Substitution by substitution: a minibinder for a Nudix hydrolase

The target is a Nudix hydrolase domain-containing protein from Pseudomonadota: MSFKRPESALVVIYDHHRRVLLLQRLDDADFWQSVTGTMEGQETPYQTALREVKEETGIDILHEGYTLKDELKINHYPIRSAWRYRYAPEVTHNKEHVFSLEVPSEQLIRLTEHSAYLWLPAEQAVAKVWSDTNRQAILQLSQNW

The starting design is an 83-residue minibinder: NLPDLRGYSDDELKAQFRREIEAAPASEAQAAAVSFARRAGFSERVDDVIGAVLGDLVKEPSLSDEKRAAYLRVADSFHKRYQ

This is the structural model for those sequences.
Amino acid sequence: MSFKRPESALVVIYDHHRRVLLLQRLDDADFWQSVTGTMEGQETPYQTALREVKEETGIDILHEGYTLKDELKINHYPIRSAWRYRYAPEVTHNKEHVFSLEVPSEQLIRLTEHSAYLWLPAEQAVAKVWSDTNRQAILQLSQNW
Amino acid sequence: NLPDLRGYSDDELKAQFRREIEAAPASEAQAAAVSFARRAGFSERVDDVIGAVLGDLVKEPSLSDEKRAAYLRVADSFHKRYQ
């Protein structure tokens, strides 16, 4: 049984009108989120962010010439006891690297792992996202809007 | 129709999930876990019930390799929800 990497990427995607993209989970209609995913193999956080955005939204950042911005913020949160067995014994916390991506308002979204998407003003997106770290990333990003 | 799980303790939820997941073939493990979580009401608490039971089950020596692999995939799927 291989252990999970205790590192992930979170990508807040927004458009030129300062609306934030949220994705609805297939398995839980109340669960809305930005793009997120665990680092695989020997990926850097940047490589993970590129891959997860492509997988979850269909956006090929480098092909389109968009800029994936590293927000230079790492969220640390404890791994809950129910899930500790998935990680090496010495691992106690997950590290979540925060990125942002601005895209044109007409950007095509192709879903694979989610059932729906919405473009929302930052205030509404903050109210709708499931997780506190996702919420804080949107708040911090939108401070300069 | 399955029982209303509201008001159940964590231990009662764990016992019920264990019964349901053990009854499912490996190929249906994900669907069984999602069905349980939907009926219990999706929450961090219910996800942790699922994670803890699967963690106990994958440690059992008698568990088939097929079910062990399936349960680990289910656990990772549910853990990913809150990453």

The site includes an acidic target loop around D27 and D28, flanked by R25 and F31, and a target stretch from R80 to Y87 that mixes arginines with aromatic rings. The binder meets it with its second, third and fourth helices and its C-terminal tail. Every structure and outcome here is computed, and none has been confirmed by experiment. Each design is compared with its parent, the best design so far.

Do L54Q, G55A, L72F and D76E together compromise binding? Yes, severely, the prediction says. In the parent, G55 on the third helix hydrogen-bonds through its backbone to target Y85, which binder L54 only grazes. On the fourth helix, L72 rests against target M1 and R86, and D76 forms a salt bridge with that arginine. The variant has no reliable pose, so no single substitution can be blamed.

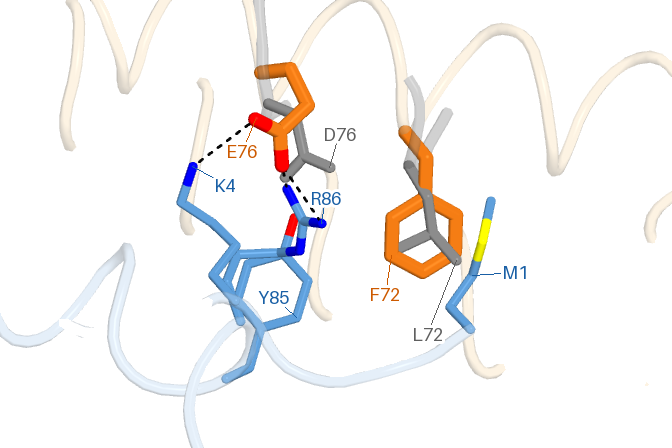
L72F and D76E near target M1, K4, Y85 and R86, with old side chains in gray, new ones in orange and target residues in blue. Throughout, dashed lines are the polar contacts of just the one model drawn; some don't hold up in repeat predictions, and the text doesn't count them.

What is the expected outcome of V34Y, E44W, D48Q and G51V? Probably much weaker binding. V34, on the second helix, lies against target D27. On the third, E44 and D48 both pair with target R80, and the backbone of G51 bonds to target Y85. Losing both acids while adding bulk could be the trouble, but the variant cannot be placed with confidence.

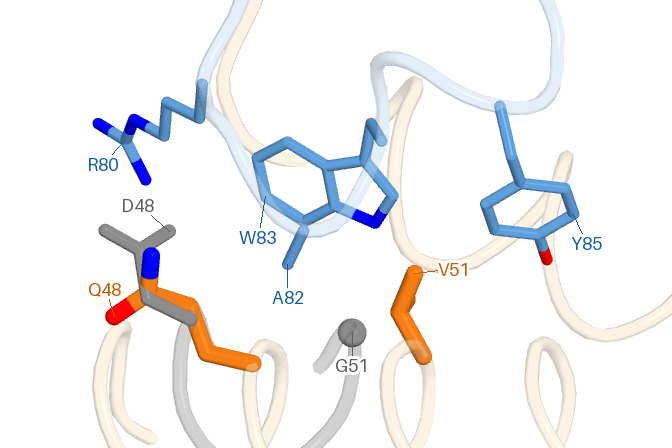
G51V and D48Q beside target R80, A82, W83 and Y85.

Does the design with V34N, F78E, Y82M and Q83N bind more tightly than the parent? No, predicted binding is essentially unchanged, and the parent stays. Binder N34 mostly lets go of target D27. In the tail, E78 still touches target W83 but brings a negative charge near D27, M82 trades target W130 for R80 and W83, and N83 gains a hydrogen bond to target T133. Gains and losses may cancel.

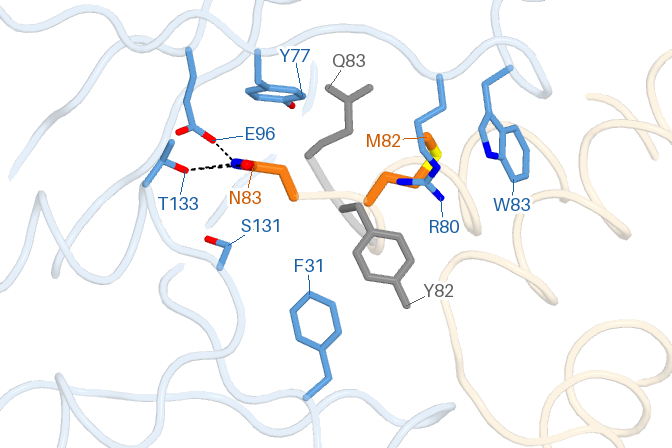
Q83N and Y82M with target Y77, R80, W83 and T133.

Would you expect R81M to destabilise the complex? No, it is likely stabilised, and this design becomes the parent. The tail arginine forms salt bridges with target D27 and D28, but also sits close to the positive charge of target R25. Methionine gives up the bridges and lies against target R25 and L26. Relief from repulsion, with a nonpolar chain to cover the surface, seems worth more than those ion pairs.

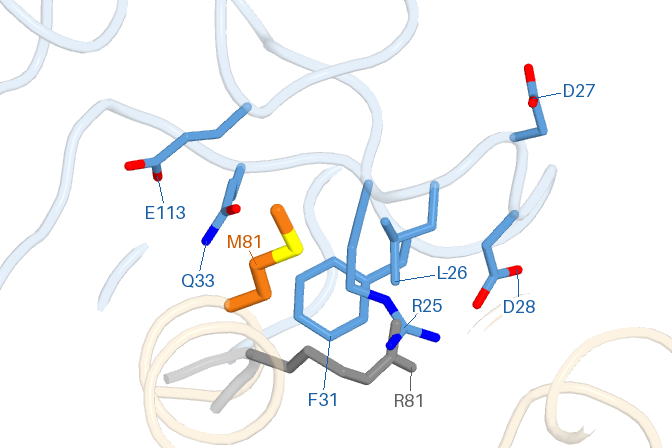
R81M among target R25, L26, D27, D28 and F31.

Would you keep or drop the design with D47F, F78Y and K80Y? Drop it, as predicted binding suffers. Position 47, on the third helix, hardly engages the target before or after, and position 78 stays against target W83. The clearest change is at binder position 80. In this parent the lysine touches target G37 and pairs with E52 and E56, whereas tyrosine only skims the surface.

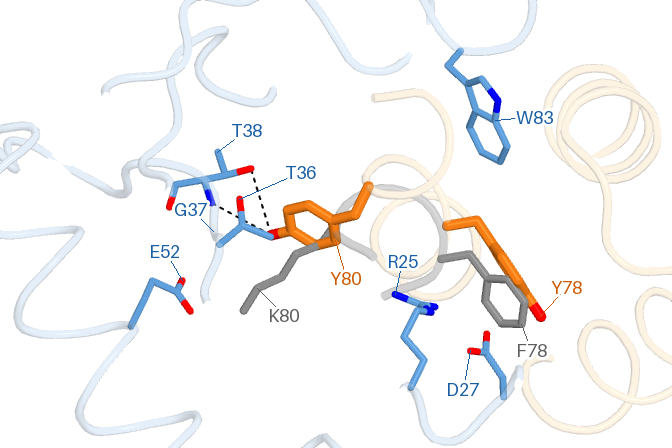
K80Y and F78Y with target G37, T38, E52 and W83.

Should you expect K80Y alone to boost binding? No, expect a steep decline. The same salt bridges to target E52 and E56 disappear, and the ring merely brushes target R25 and T38. On this parent, tyrosine appears to offer nothing in return for the lost charge. The milder drop in the previous design hints that D47F, F78Y or both cushion the loss.

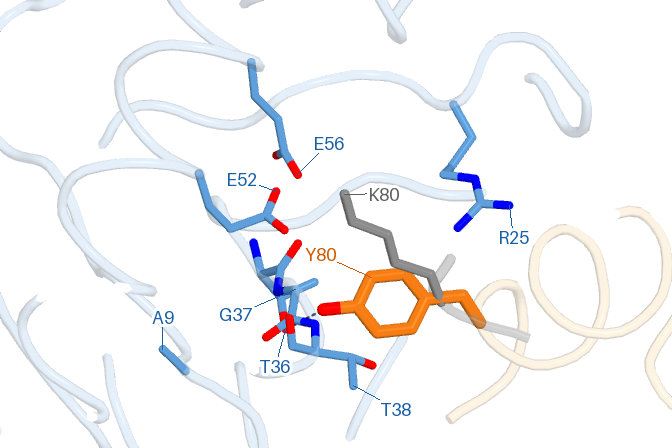
K80Y near target R25, T38, E52 and E56.

Do F42M, E44R and F78Y compromise binding? No, they strengthen it in the model, and all three carry forward. In the loop after the second helix, M42 covers target D27 and D28, where phenylalanine covered R25, L26 and D28. Binder R44 loses the glutamate's salt bridge to target R80, but still lies along it and reaches target W130. The new hydroxyl-bearing Y78 hydrogen-bonds to target D27. Binder V34 and R38 also gain contacts, so a closer fit to the acidic loop may be the shared benefit.

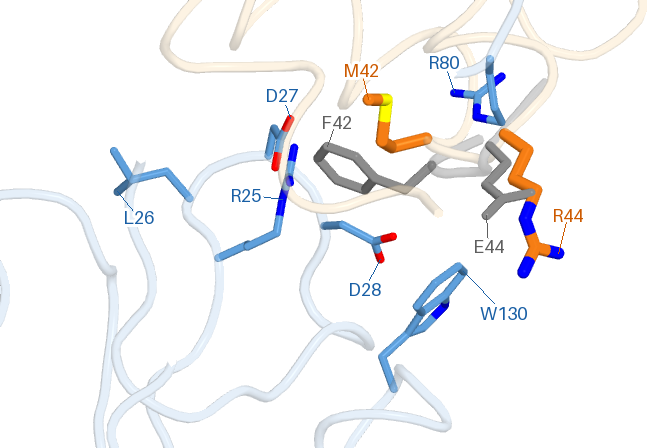
F42M and E44R with target D27, D28, R80 and W130.

What is the expected outcome of V34L, M42F and M81R? Probably a large loss of binding. Binder L34 loses touch with target L26, F42 with target D27, and the binder's R38 comes away from both. Binder R81 regains its salt bridges to target D27 and D28 but gives up methionine's contacts with F31 and Q33. This fits the earlier preference for methionine, though arginine may not be the only cause.

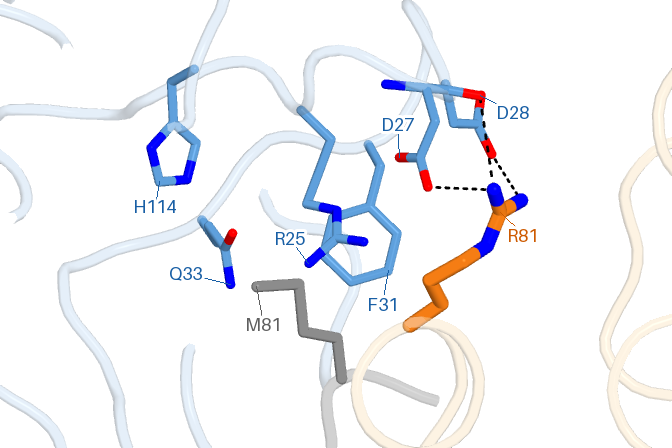
M81R with target R25, D27, D28, F31 and Q33.

Does the design with K59S, D76L and K80R bind more tightly than the parent? No, it is predicted to bind far more weakly. Position 59, on the third helix, has little contact to lose. Leucine at binder position 76 forfeits a salt bridge to target R86 and a backbone hydrogen bond to target K4, plausibly a costly change on such a basic patch. The binder's new R80 leaves target G37 for D28 and F31, while binder R38 again loses its hold.

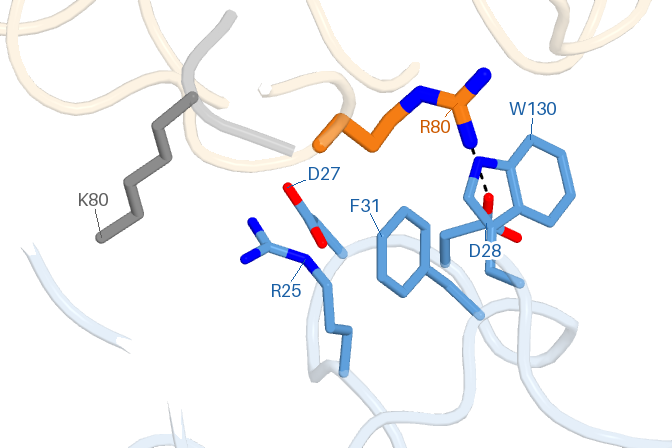
K80R near target D27, D28 and F31, with the old binder laid onto the new pose.

Would you expect G51L, M81E and Q83N to destabilise the complex? Yes, it is likely destabilised by a wide margin. No dependable pose replaces the parent's, where G51 bonds to target Y85, M81 lies on target R25, F31 and Q33, and Q83 bonds to target T133. Leucine may crowd a close backbone approach, and glutamate may be unwelcome near the acidic loop, but neither idea is tested alone.

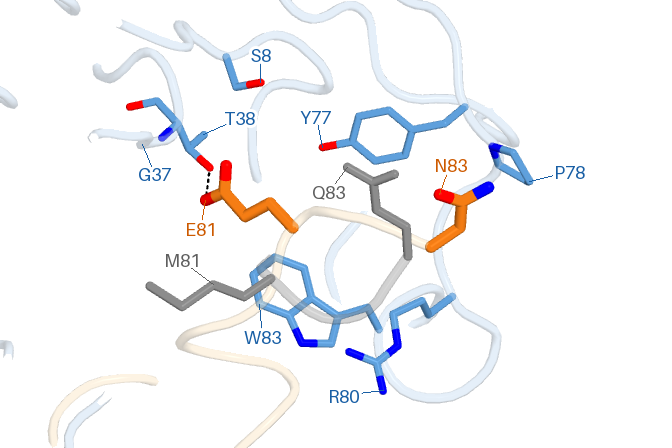
M81E and Q83N with target G37, T38, Y77, R80 and W83.

Would you keep or drop the design with G41K, V58I, K80Y and M81I? Keep it, since modelled binding improves, and it becomes the parent. Binder K41 forms a salt bridge with target D30 from a loop position that had no lasting contact. On the third helix, the larger I58 settles against target Y85. Binder I81 keeps only target F31, and Y80 makes glancing contacts. Tyrosine may be tolerable now because this parent's K80 touches target G37 but has no salt bridges left to lose.

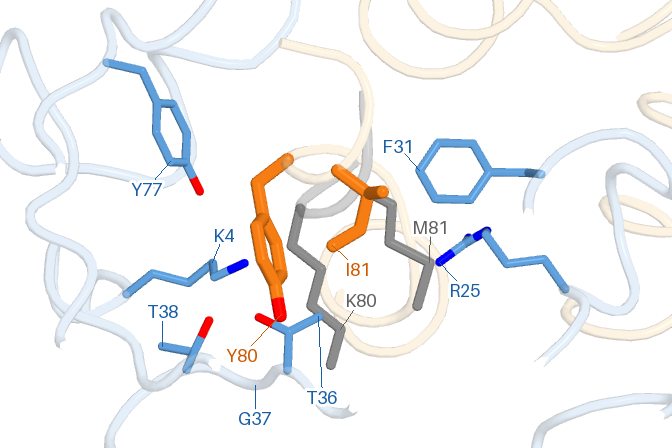
K80Y and M81I with target R25, F31, T36, G37 and Y77.

Should you expect R44H, A75R and Y78L to boost binding? No, expect a sharp decline, with no trustworthy pose. In the parent, R44 lies on target R80 and W130, Y78 on target D27, and the small A75 of the fourth helix on target W83 and R86. Arginine at 75 could add both crowding and repulsion, though the three effects cannot be separated.

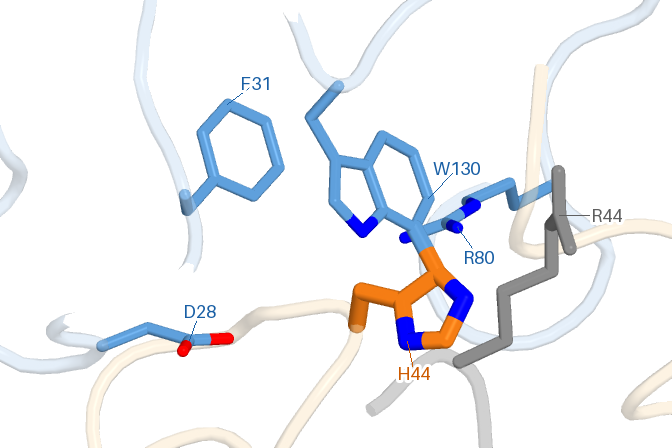
R44H near target D28, F31, R80 and W130.

Does I81M compromise binding? No, predicted binding is intact but about the same, so isoleucine stays. Methionine swaps target F31 for R25 and D27, and binder Y78 recovers a hydrogen bond to target D27. Either nonpolar chain seems to serve, which suggests the gain in the parent comes from its other substitutions.

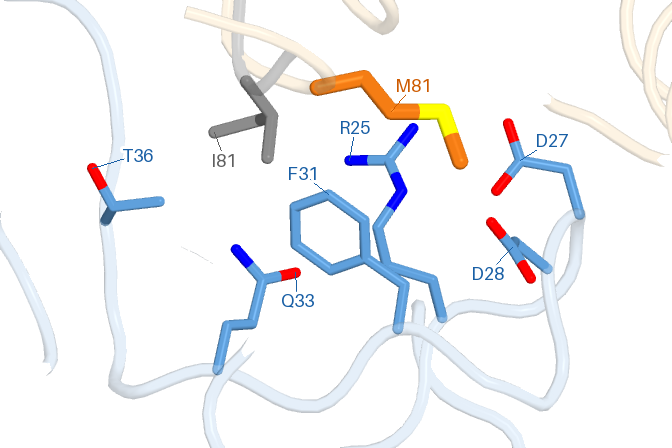
I81M with target R25, D27, D28 and F31.

What is the expected outcome of D47F on its own? Probably improved binding, making this the new parent. Here the aspartate pairs with target R80 and hydrogen-bonds to target W83. Phenylalanine rests against both and bonds to the tryptophan through its backbone. A flat ring suits arginine and tryptophan neighbours, and binder D48 is still there to balance the charge. The same ring hardly touched the target in an earlier design, so its value seems to depend on the surrounding fit.

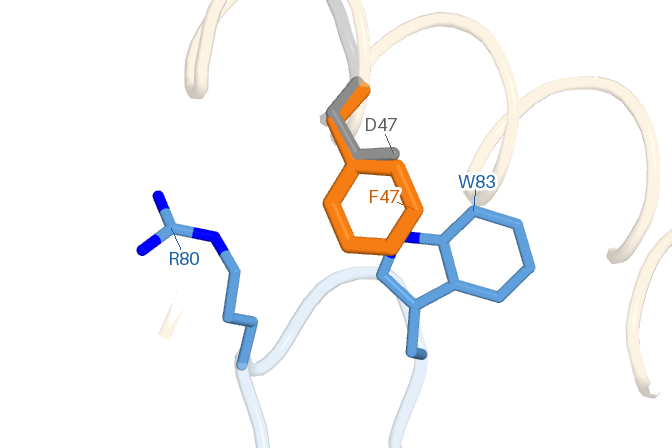
D47F against target R80 and W83.

Does the F47L variant bind more tightly than the parent? No, computed binding is weaker, and phenylalanine stays. Leucine keeps both kinds of contact with target W83 but no longer reaches target R80, and binder Y82 loses its backbone bond to that arginine. Being hydrophobic is apparently not enough without the ring's breadth.

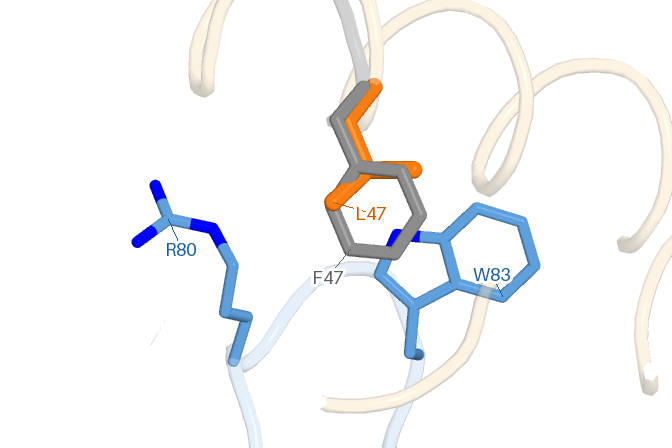
F47L beside target R80 and W83.

Would you expect D48Q to destabilise the complex? Yes, it is likely destabilised a great deal, and aspartate stays. Glutamine touches target R80 and A82 but cannot form the salt bridge. Binder F47 also slips off target R80, and binder R44 off target W130. The acid may hold the target's arginine in position for its neighbours while offsetting the like charge of binder R44.

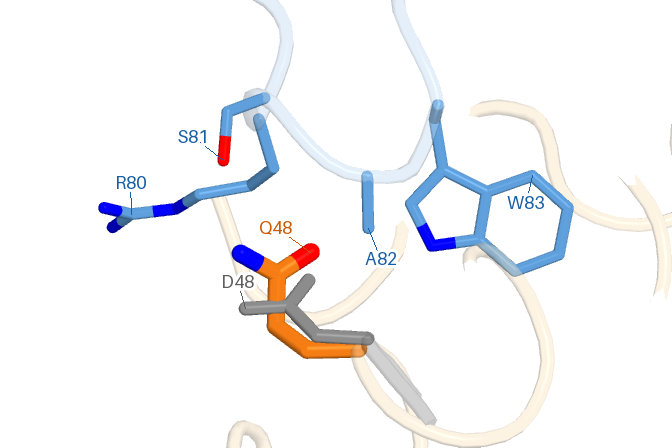
D48Q with target R80, S81, A82 and W83.

Would you keep or drop the design with I50V, A52L, D76M and Y80W? Drop it, because predicted binding falls. On the third helix, V50 still touches target W83 and L52 gains contact with target A82. Binder M76 lies against target K4 and R86 but loses the salt bridge, and binder L72 and A75 leave R86 too. In this parent, Y80 nestles among target Y77, I79, Y87 and N94 and hydrogen-bonds to Y87. Tryptophan loses that bond and shifts toward target L10, T36 and E96. Either lost polar contact could explain the drop.

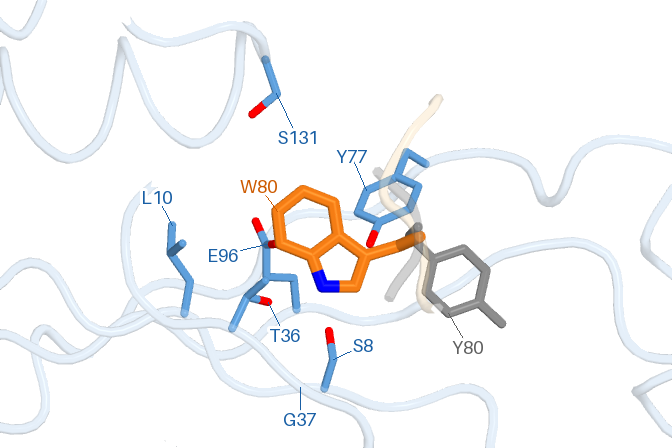
Y80W with target L10, T36, Y77 and E96.

The best design overall is therefore the one made by the lone D47F substitution. It carries G41K, F42M, E44R, D47F, V58I, F78Y, K80Y and R81I, has a confidently modelled interface, and is predicted to bind far better than the start.

Its sequence is: NLPDLRGYSDDELKAQFRREIEAAPASEAQAAAVSFARRAKMSRRVFDVIGAVLGDLIKEPSLSDEKRAAYLRVADSYHYIYQ

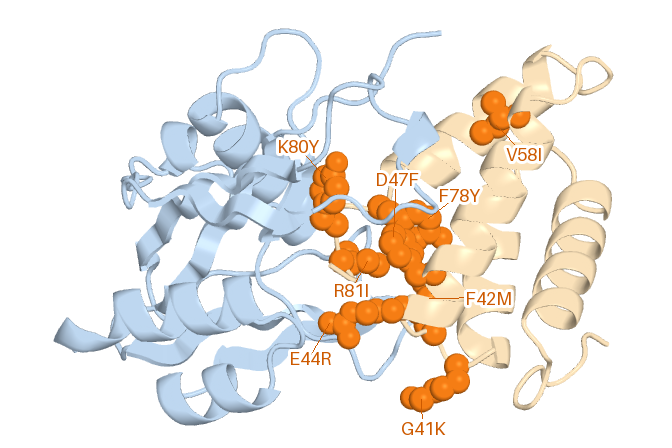
The whole final complex, with the target in pale blue, the binder in pale orange and side chains that differ from the start as orange spheres.

So what does this target want from a binder? Around target R80 and W83, the predictions favor an aromatic ring at binder position 47 and an acid at 48. At binder position 81, near target R25 and F31, they favor methionine or isoleucine over a charged side chain. Each of these preferences has support from a single substitution.

The rest is inferred from combined changes. The predictions favor binder V34, R38, K41 and M42 along the target's acidic loop, R44 against target W130, and Y78 against target W83. Near target Y85, they favor I58 and the glycines at 51 and 55, and near target R86, a small A75 and an acidic D76. Avoid neutralising binder D48 or D76, and be wary of enlarging those glycines. Tyrosine at binder position 80 fits the final pose, but the predictions argue against it where it would displace a lysine paired with target E52 and E56.